The target is YdaS, a DNA-binding transcriptional regulator of the Cro superfamily from an unclassified Sphingomonas. The sequence used, which may be a single domain of the protein, is: MDPTSSKAAGELARAVELLGGQAAVARLVGVAQPSVWKWLRRGKHLPGEHVLKLEKALQEIGSPINRHDLRPDLYPREDHAVSHDTATMEPAR

The binder is a nanobody of 114 residues, numbered sequentially along its chain, and it starts as: DVQLQESGGGLVQAGGSLRLSCAASGSTLSDYVVGWWRQAPGKEREFVARIYGDSNTYLADSVKGRFTISIDSAENTLALQMNRLKPEDTAVYYCFALFDGPYWGQGTQVTVSS

Here is the predicted structure of the unmutated complex.
């Protein structure tokens, strides 16, 4: 499992900023602040057990960042059932 | 224990202004993400605005340019200044604060007549 993609790392950094910083995220998911700092280091990731709680907090502040953005390796987007062009539809189902 | 209380709602003609306030006890608002949601009858809740600290603000597209969100740190109150109100702004407005989860006020009714 490699959650180190540039996009997912950027989404986590943005989510932490939107939620009020590393201390706020630590409070929200029930960890020590150094744990959040570690998640933001190069080659690290948001642990899977915190993904849905962070998504819920983001929803409550009106952010569209979701589980598919934070850990696409754990929560892949559904592709359209009959896609026969080069465009990938956003998950809708 | 965080408690939030909205005030400032009422009836106003389209094009008018209102200022909503949300007083907080049990927590310092500027330490958390705080903001406003609204709910019109028969509709789902709609995000309106949020602020963190005194400068990290975000407003929904439907209100951008008309509404301003701010915190008065001395009074520990959250404010929503609503200008150029439209009938579609009619809703119950709820303040929220995101501490270890969301805390909500009781709501204040805003009614915009045409």
């Amino acid at each position: 499992m490699d959650p180190t993609s540039s996009k997912a790392a950027g989404e986590l950094a943005r989510a932490v900023e939107l939620l009020g910083g590393q201390a706020a995220v630590a409070r929200l998911v029930g960890v020590a602040q150094p744990s959040v700092w570690k998640w933001l280091r190069r080659g690290k990731h948001l642990p899977g057990e915190h993904v849905l709680k962070l998504e819920k907090a983001l929803q409550e502040i009106g952010s569209p960042i979701n589980r598919h953005d934070l850990r696409p390796d754990l929560y892949p987007r559904e592709d359209h059932a009959v896609s026969h062009d080069t465009a990938t539809m956003e998950p809708a189902r | 224990d965080v408690q939030l209380q909205e005030s400032g709602g009422g009836l106003v003609q389209a094009g008018g202004s209102l200022r909503l306030s949300c007083a907080a006890s049990g927590s310092t608002l500027s330490d958390y993400v705080v903001g406003w949601w609204r709910q019109a009858p028969g509709k789902e809740r709609e995000f309106v605005a949020r602020i963190y600290g005194d400068s990290n603000t975000y407003l929904a597209d439907s209100v951008k340019g008309r509404f301003t969100i701010s915190i008065d740190s001395a009074e520990n109150t959250l404010a929503l200044q609503m200008n150029r109100l439209k009938p579609e702004d009619t809703a119950v407005y709820y303040c929220f604060a995101l501490f270890d989860g969301p805390y909500w006020g009781q709501g204040t009714q805003v009614t915009v007549s045409s």

The site comprises target residues L18, L19, A24, R27, L28, A57, Q59, E60 and I61 in helices, and G20, G62 and S63 in loops. At the outset, the binder's V33, F47, R50 and F96 surround target I61, while W37, R50, Y52 and F99 form hydrogen bonds across the interface. Each trial applies one or more swaps to the incumbent, the best design so far. Every structure and every verdict on binding here comes from computation, not from experiment.

The first trial pairs F96K with G101V in CDR3. The binder's F96 rests against target I61, and G101 only grazes target L28. The pair is predicted to be severely damaging, and the variant cannot be placed reliably on the target. A charged lysine may suit the nonpolar I61 poorly, but valine also restricts a flexible glycine position, so the blame cannot be assigned.

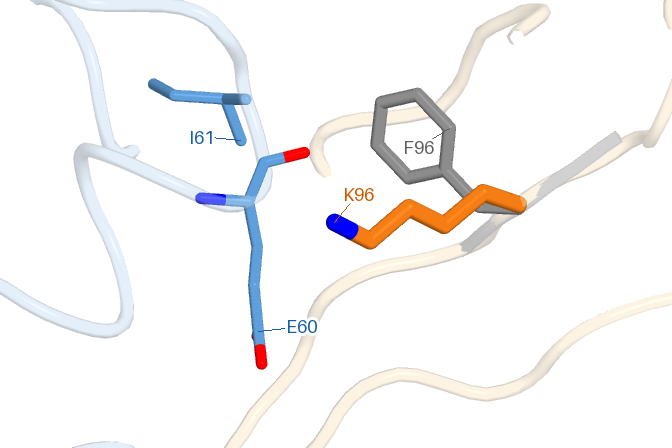
F96K laid onto the earlier pose near target E60 and I61, with the old side chain gray, the new one orange and target residues blue. Here and below, any dashes link polar atoms that lie close in one sampled model; the description keeps to bonds found in a majority of the models.

Trial 2 makes the swap D100E in CDR3, where the aspartate lightly brushes target R27 and L28. The change is predicted to be damaging, and the binding pose becomes uncertain. Since the charge is preserved, side-chain length or loop shape may matter, though such faint contacts do not explain the loss.

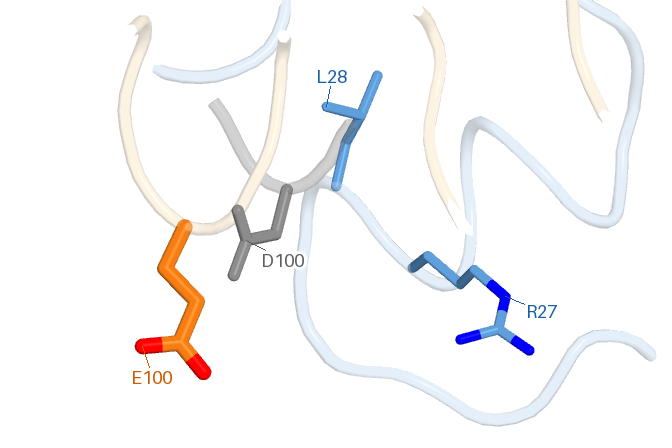
D100E beside target R27 and L28.

Trial 3 introduces R50L in CDR2. The arginine both lies against target I61 and hydrogen bonds to its backbone. Leucine here is predicted to be severely damaging, and no dependable pose emerges. It probably lacks the combination that arginine supplies: a long stem for packing and a polar tip for bonding.

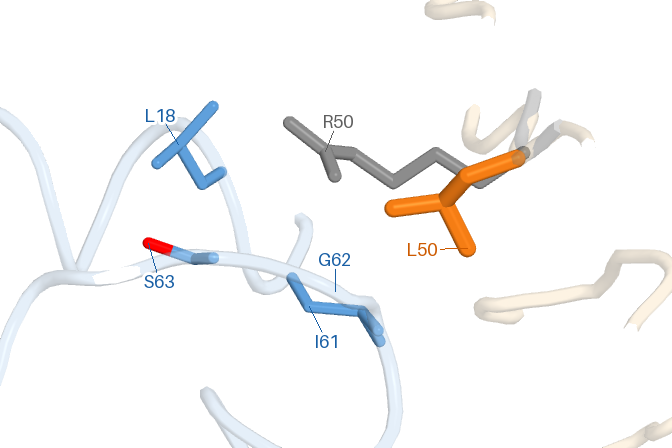
R50L laid onto the earlier pose near target L18, I61, G62 and S63.

Trial 4 combines Y32M in CDR1 with R50K. The binder's Y32 leans on target R27, while R50 holds I61. The prediction is again of heavy damage, with no settled placement. Lysine keeps the charge but not arginine's broad, flat bonding group, and methionine gives up an aromatic face suited to R27. Either loss could be responsible.

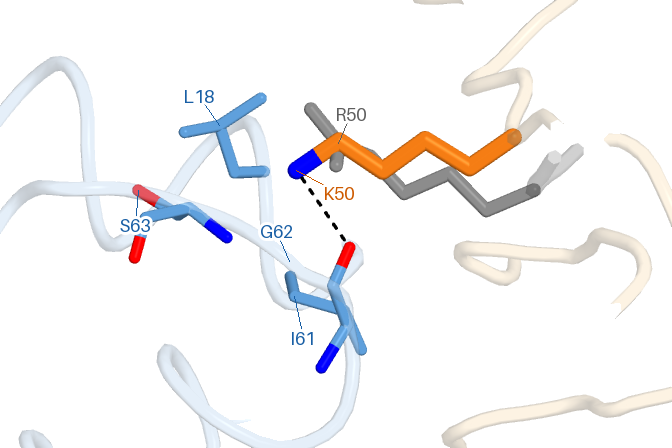
R50K near target L18, I61, G62 and S63.

In trial 5, Y52F in CDR2 accompanies L98P in CDR3. Y52 touches target G20 and hydrogen bonds to its backbone, and L98 sits against target L28. Together the swaps are predicted to be very damaging, leaving the pose unresolved. Phenylalanine has no hydroxyl to offer G20, and proline both shortens a nonpolar side chain and constrains the loop; their effects cannot be separated.

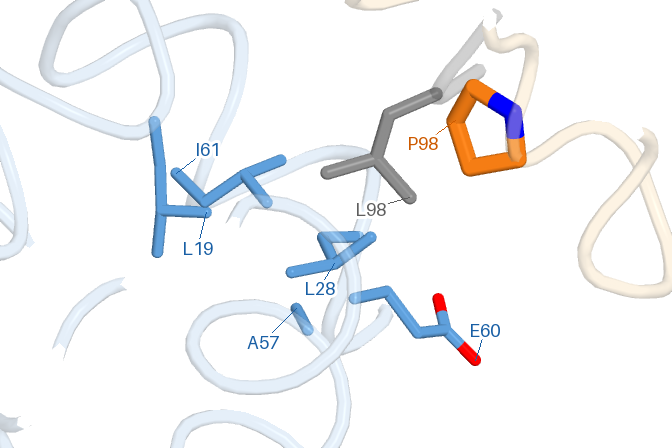
L98P near target L19, L28, A57, E60 and I61.

Trial 6 brings together V34T in CDR1 and P102I in CDR3. V34 has no persistent contact with the target, whereas P102 lies against target E60. This pair is predicted to be strongly advantageous, and the variant becomes the incumbent. T34 stays out of contact, and I102 still meets E60. Isoleucine may cover the glutamate's carbon stem better or free the loop's backbone, while threonine could act within the nanobody. The contacts do not show which matters.

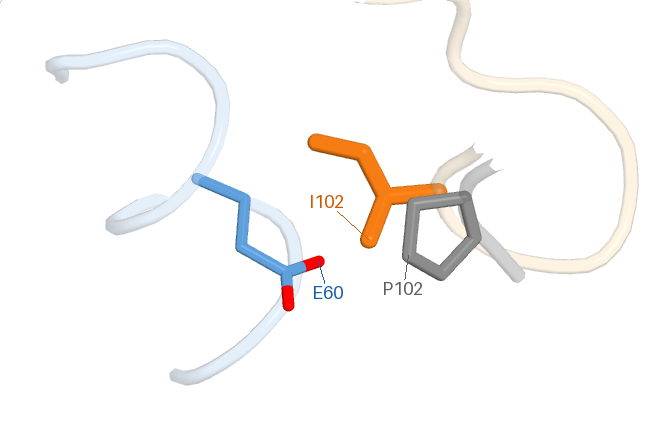
P102I against target E60.

Trial 7, built on this incumbent, tests F96W with D100M. F96 contacts target I61, and D100 skims R27 and L28. The result is predicted to be severely damaging. The nanobody adopts a different pose, with W96 against target P91 and M100 against L52, K53 and K56. The larger ring may not fit beside I61, or methionine may favor another surface; in either case the new contacts appear a poor substitute.

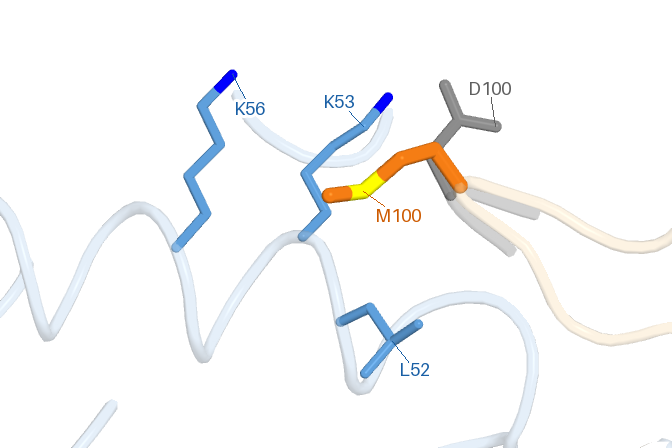
D100M with target L52, K53 and K56, the old binder laid onto the new pose.

Trial 8 couples V33Y in CDR1 with F96H. V33 nestles against target L19 and I61, and F96 also meets I61. Severe damage is predicted, and the complex has no trustworthy arrangement. Tyrosine may crowd a space sized for valine, while histidine makes the neighboring contact more polar. Either could disturb the nonpolar cluster around I61.

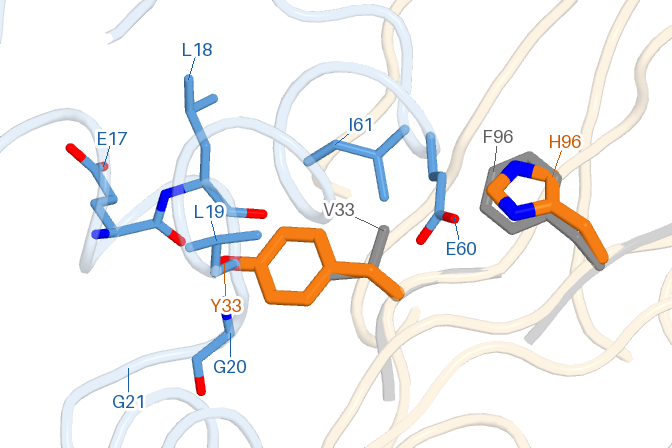
V33Y and F96H laid onto the earlier pose near target residues E17 to G21, E60 and I61.

Trial 9 joins Y58W, in the CDR2 region, to F99V in CDR3. Y58 makes no lasting target contact, while F99 rests on target R27. The combination is predicted to be highly damaging, and its pose is undetermined. Valine may be too small at position 99, or tryptophan may disturb the surroundings of position 58, but the contacts cannot decide between them.

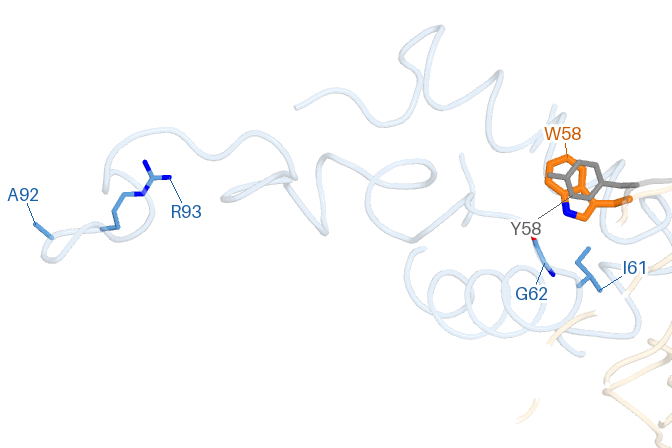
Y58W with target I61, G62, A92 and R93.

Trial 10 places glutamine at two positions, through Y52Q and F99Q. The original rings meet target G20 and R27 respectively, with Y52 also bonding to the G20 backbone. These swaps are predicted to be severely damaging. Q52 only brushes target E17, L18 and G20, without the hydrogen bond, and Q99 just reaches A24. Flexible polar side chains seem to replace firm contacts with glancing ones, though the share of each swap is unknown.

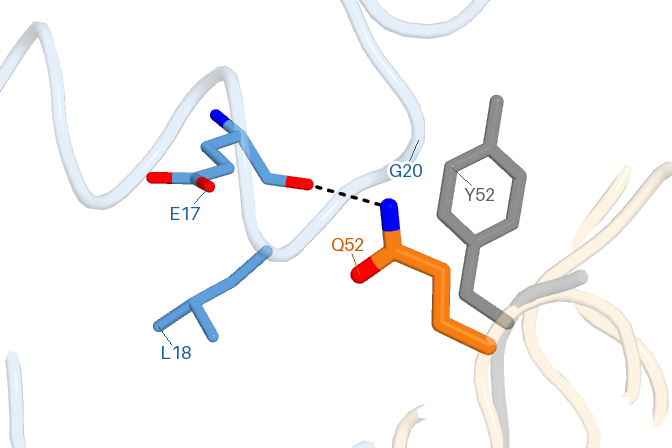
Y52Q near target E17, L18 and G20.

Trial 11 makes the single swap R50N, at the arginine that packs against and bonds to target I61. It too is predicted to be very damaging. Asparagine retains a hydrogen bond to the I61 backbone but loses the packing. Taken with R50L, this suggests that neither a polar group nor a nonpolar side chain suffices alone, and that arginine's reach and dual character are what count.

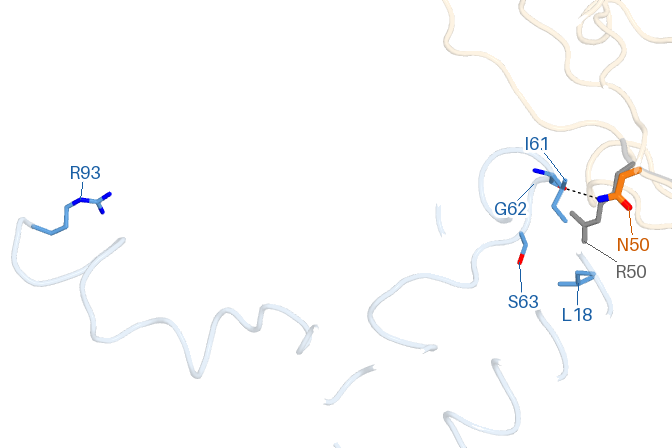
R50N with target L18, I61, G62, S63 and R93.

Trial 12 tests L98F alone. In the incumbent, this leucine fits among target L28, A57 and I61. Phenylalanine is predicted to be severely damaging, and no convincing pose remains. Both residues are hydrophobic, so shape is the likely issue: a broad, rigid ring may not fit where branched leucine does.

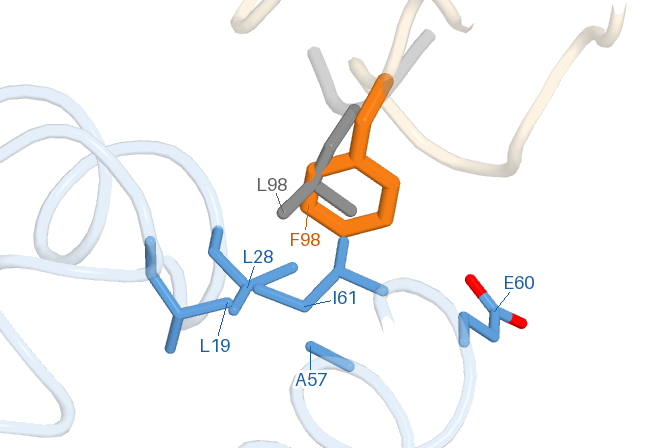
L98F near target L19, L28, A57, E60 and I61.

Trial 13 introduces G101R, at the CDR3 glycine that grazes target L28. The swap is predicted to be advantageous and is carried into a new incumbent. R101 still only brushes L28, and the binder's L98 loses its contact with A57, so the contacts do not account for the gain. A change in loop flexibility or overall charge is a possible cause.

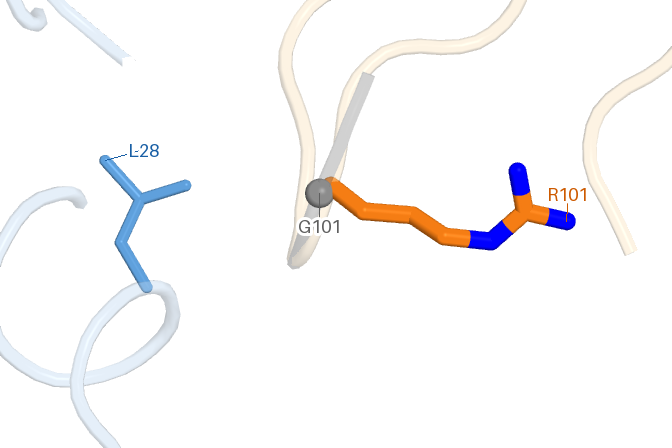
G101R beside target L28.

Trial 14 combines Y52F with N56W, both in CDR2. Y52 touches and bonds to target G20, whereas N56 has no regular target contact. The pair is predicted to be heavily damaging. F52 remains against G20 but lacks the hydrogen bond, and W56 gains a contact with target E17. Loss of the hydroxyl is a plausible cause, although the bulky tryptophan may contribute.

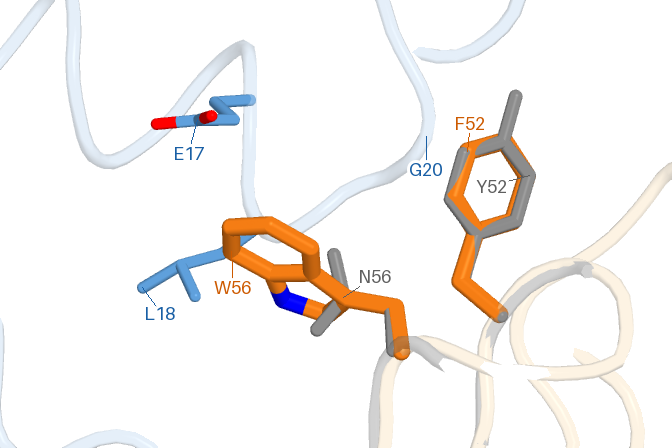
Y52F and N56W with target E17, L18 and G20, the old binder laid onto the new pose.

Trial 15 changes the same G20-bound tyrosine on its own, through Y52K. Lysine is predicted to be severely damaging. It leaves G20 for target E17, forming a salt bridge and a hydrogen bond to that residue's backbone. An exposed ion pair apparently does not make up for a ring and hydroxyl set against glycine, a reading consistent with the phenylalanine and glutamine variants.

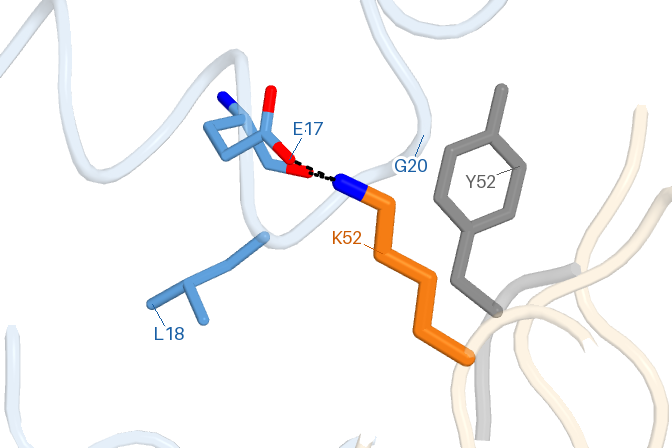
Y52K near target E17, L18 and G20.

Trial 16 pairs F99I with R101K in CDR3. F99 lies against target R27, and R101 skims L28. The outcome is predicted to be advantageous, and both swaps enter the incumbent. I99 makes light contact with target A24, R27 and L28, while K101 still only grazes L28. An aromatic ring therefore appears dispensable at position 99. Isoleucine may suit this edge of the site, but its slight contacts do not clearly explain the improvement.

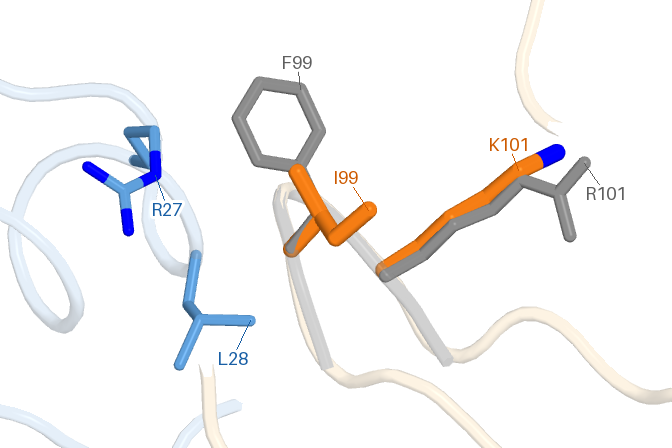
F99I and R101K beside target R27 and L28.

Trial 17 applies K101R, restoring arginine where lysine just touches target L28. The swap is predicted to be tolerated, with essentially no change, so the incumbent stands. Arginine makes the same faint contact. Because the two basic residues behave alike here, the preceding gain most likely comes from F99I.

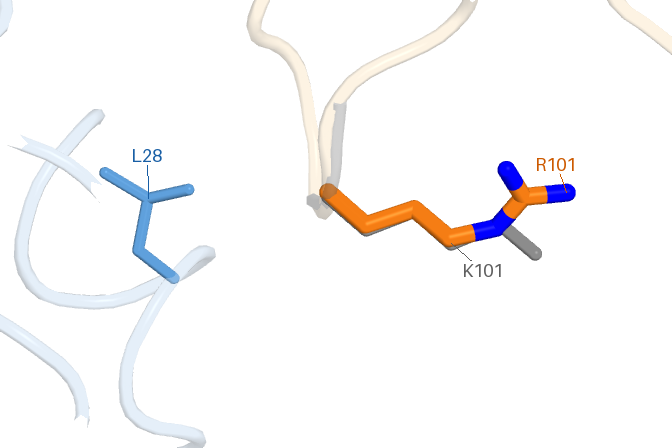
K101R beside target L28.

The best design overall is that of trial 16, which carries V34T, F99I, G101K and P102I relative to the start. It is predicted to bind far better than the starting nanobody, and its interface is modelled with confidence. Its sequence is: DVQLQESGGGLVQAGGSLRLSCAASGSTLSDYVTGWWRQAPGKEREFVARIYGDSNTYLADSVKGRFTISIDSAENTLALQMNRLKPEDTAVYYCFALIDKIYWGQGTQVTVSS

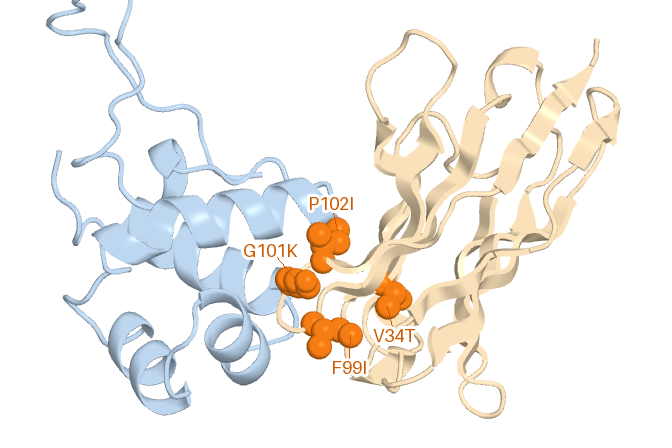
The whole final complex, with the target pale blue, the binder pale orange and the side chains that differ from the start as orange spheres.

The predictions favor a binder that encloses target I61 with closely fitted nonpolar side chains: V33, F47, F96 and L98, the last also reaching L28 and A57. They favor keeping the hydrogen bonds to the target's backbone, from W37 to E60, R50 to I61 and Y52 to G20, each made by a residue that also packs against its partner. Y32 supplies an aromatic face to target R27. The evidence is most direct for R50, Y52 and L98, which were each changed alone; Y32, V33 and F96 were changed only in pairs, and W37 and F47 were never varied.

The room for predicted improvement lies mainly in the later part of CDR3, with isoleucine at 99, lysine or arginine at 101, and isoleucine at 102 against target E60, the last tested only together with T34. Aspartate is preferred to glutamate at 100. The predictions argue against adding bulk or polarity to the nonpolar cluster around I61, shortening R50, or trading the tyrosine on G20 for a salt bridge to E17.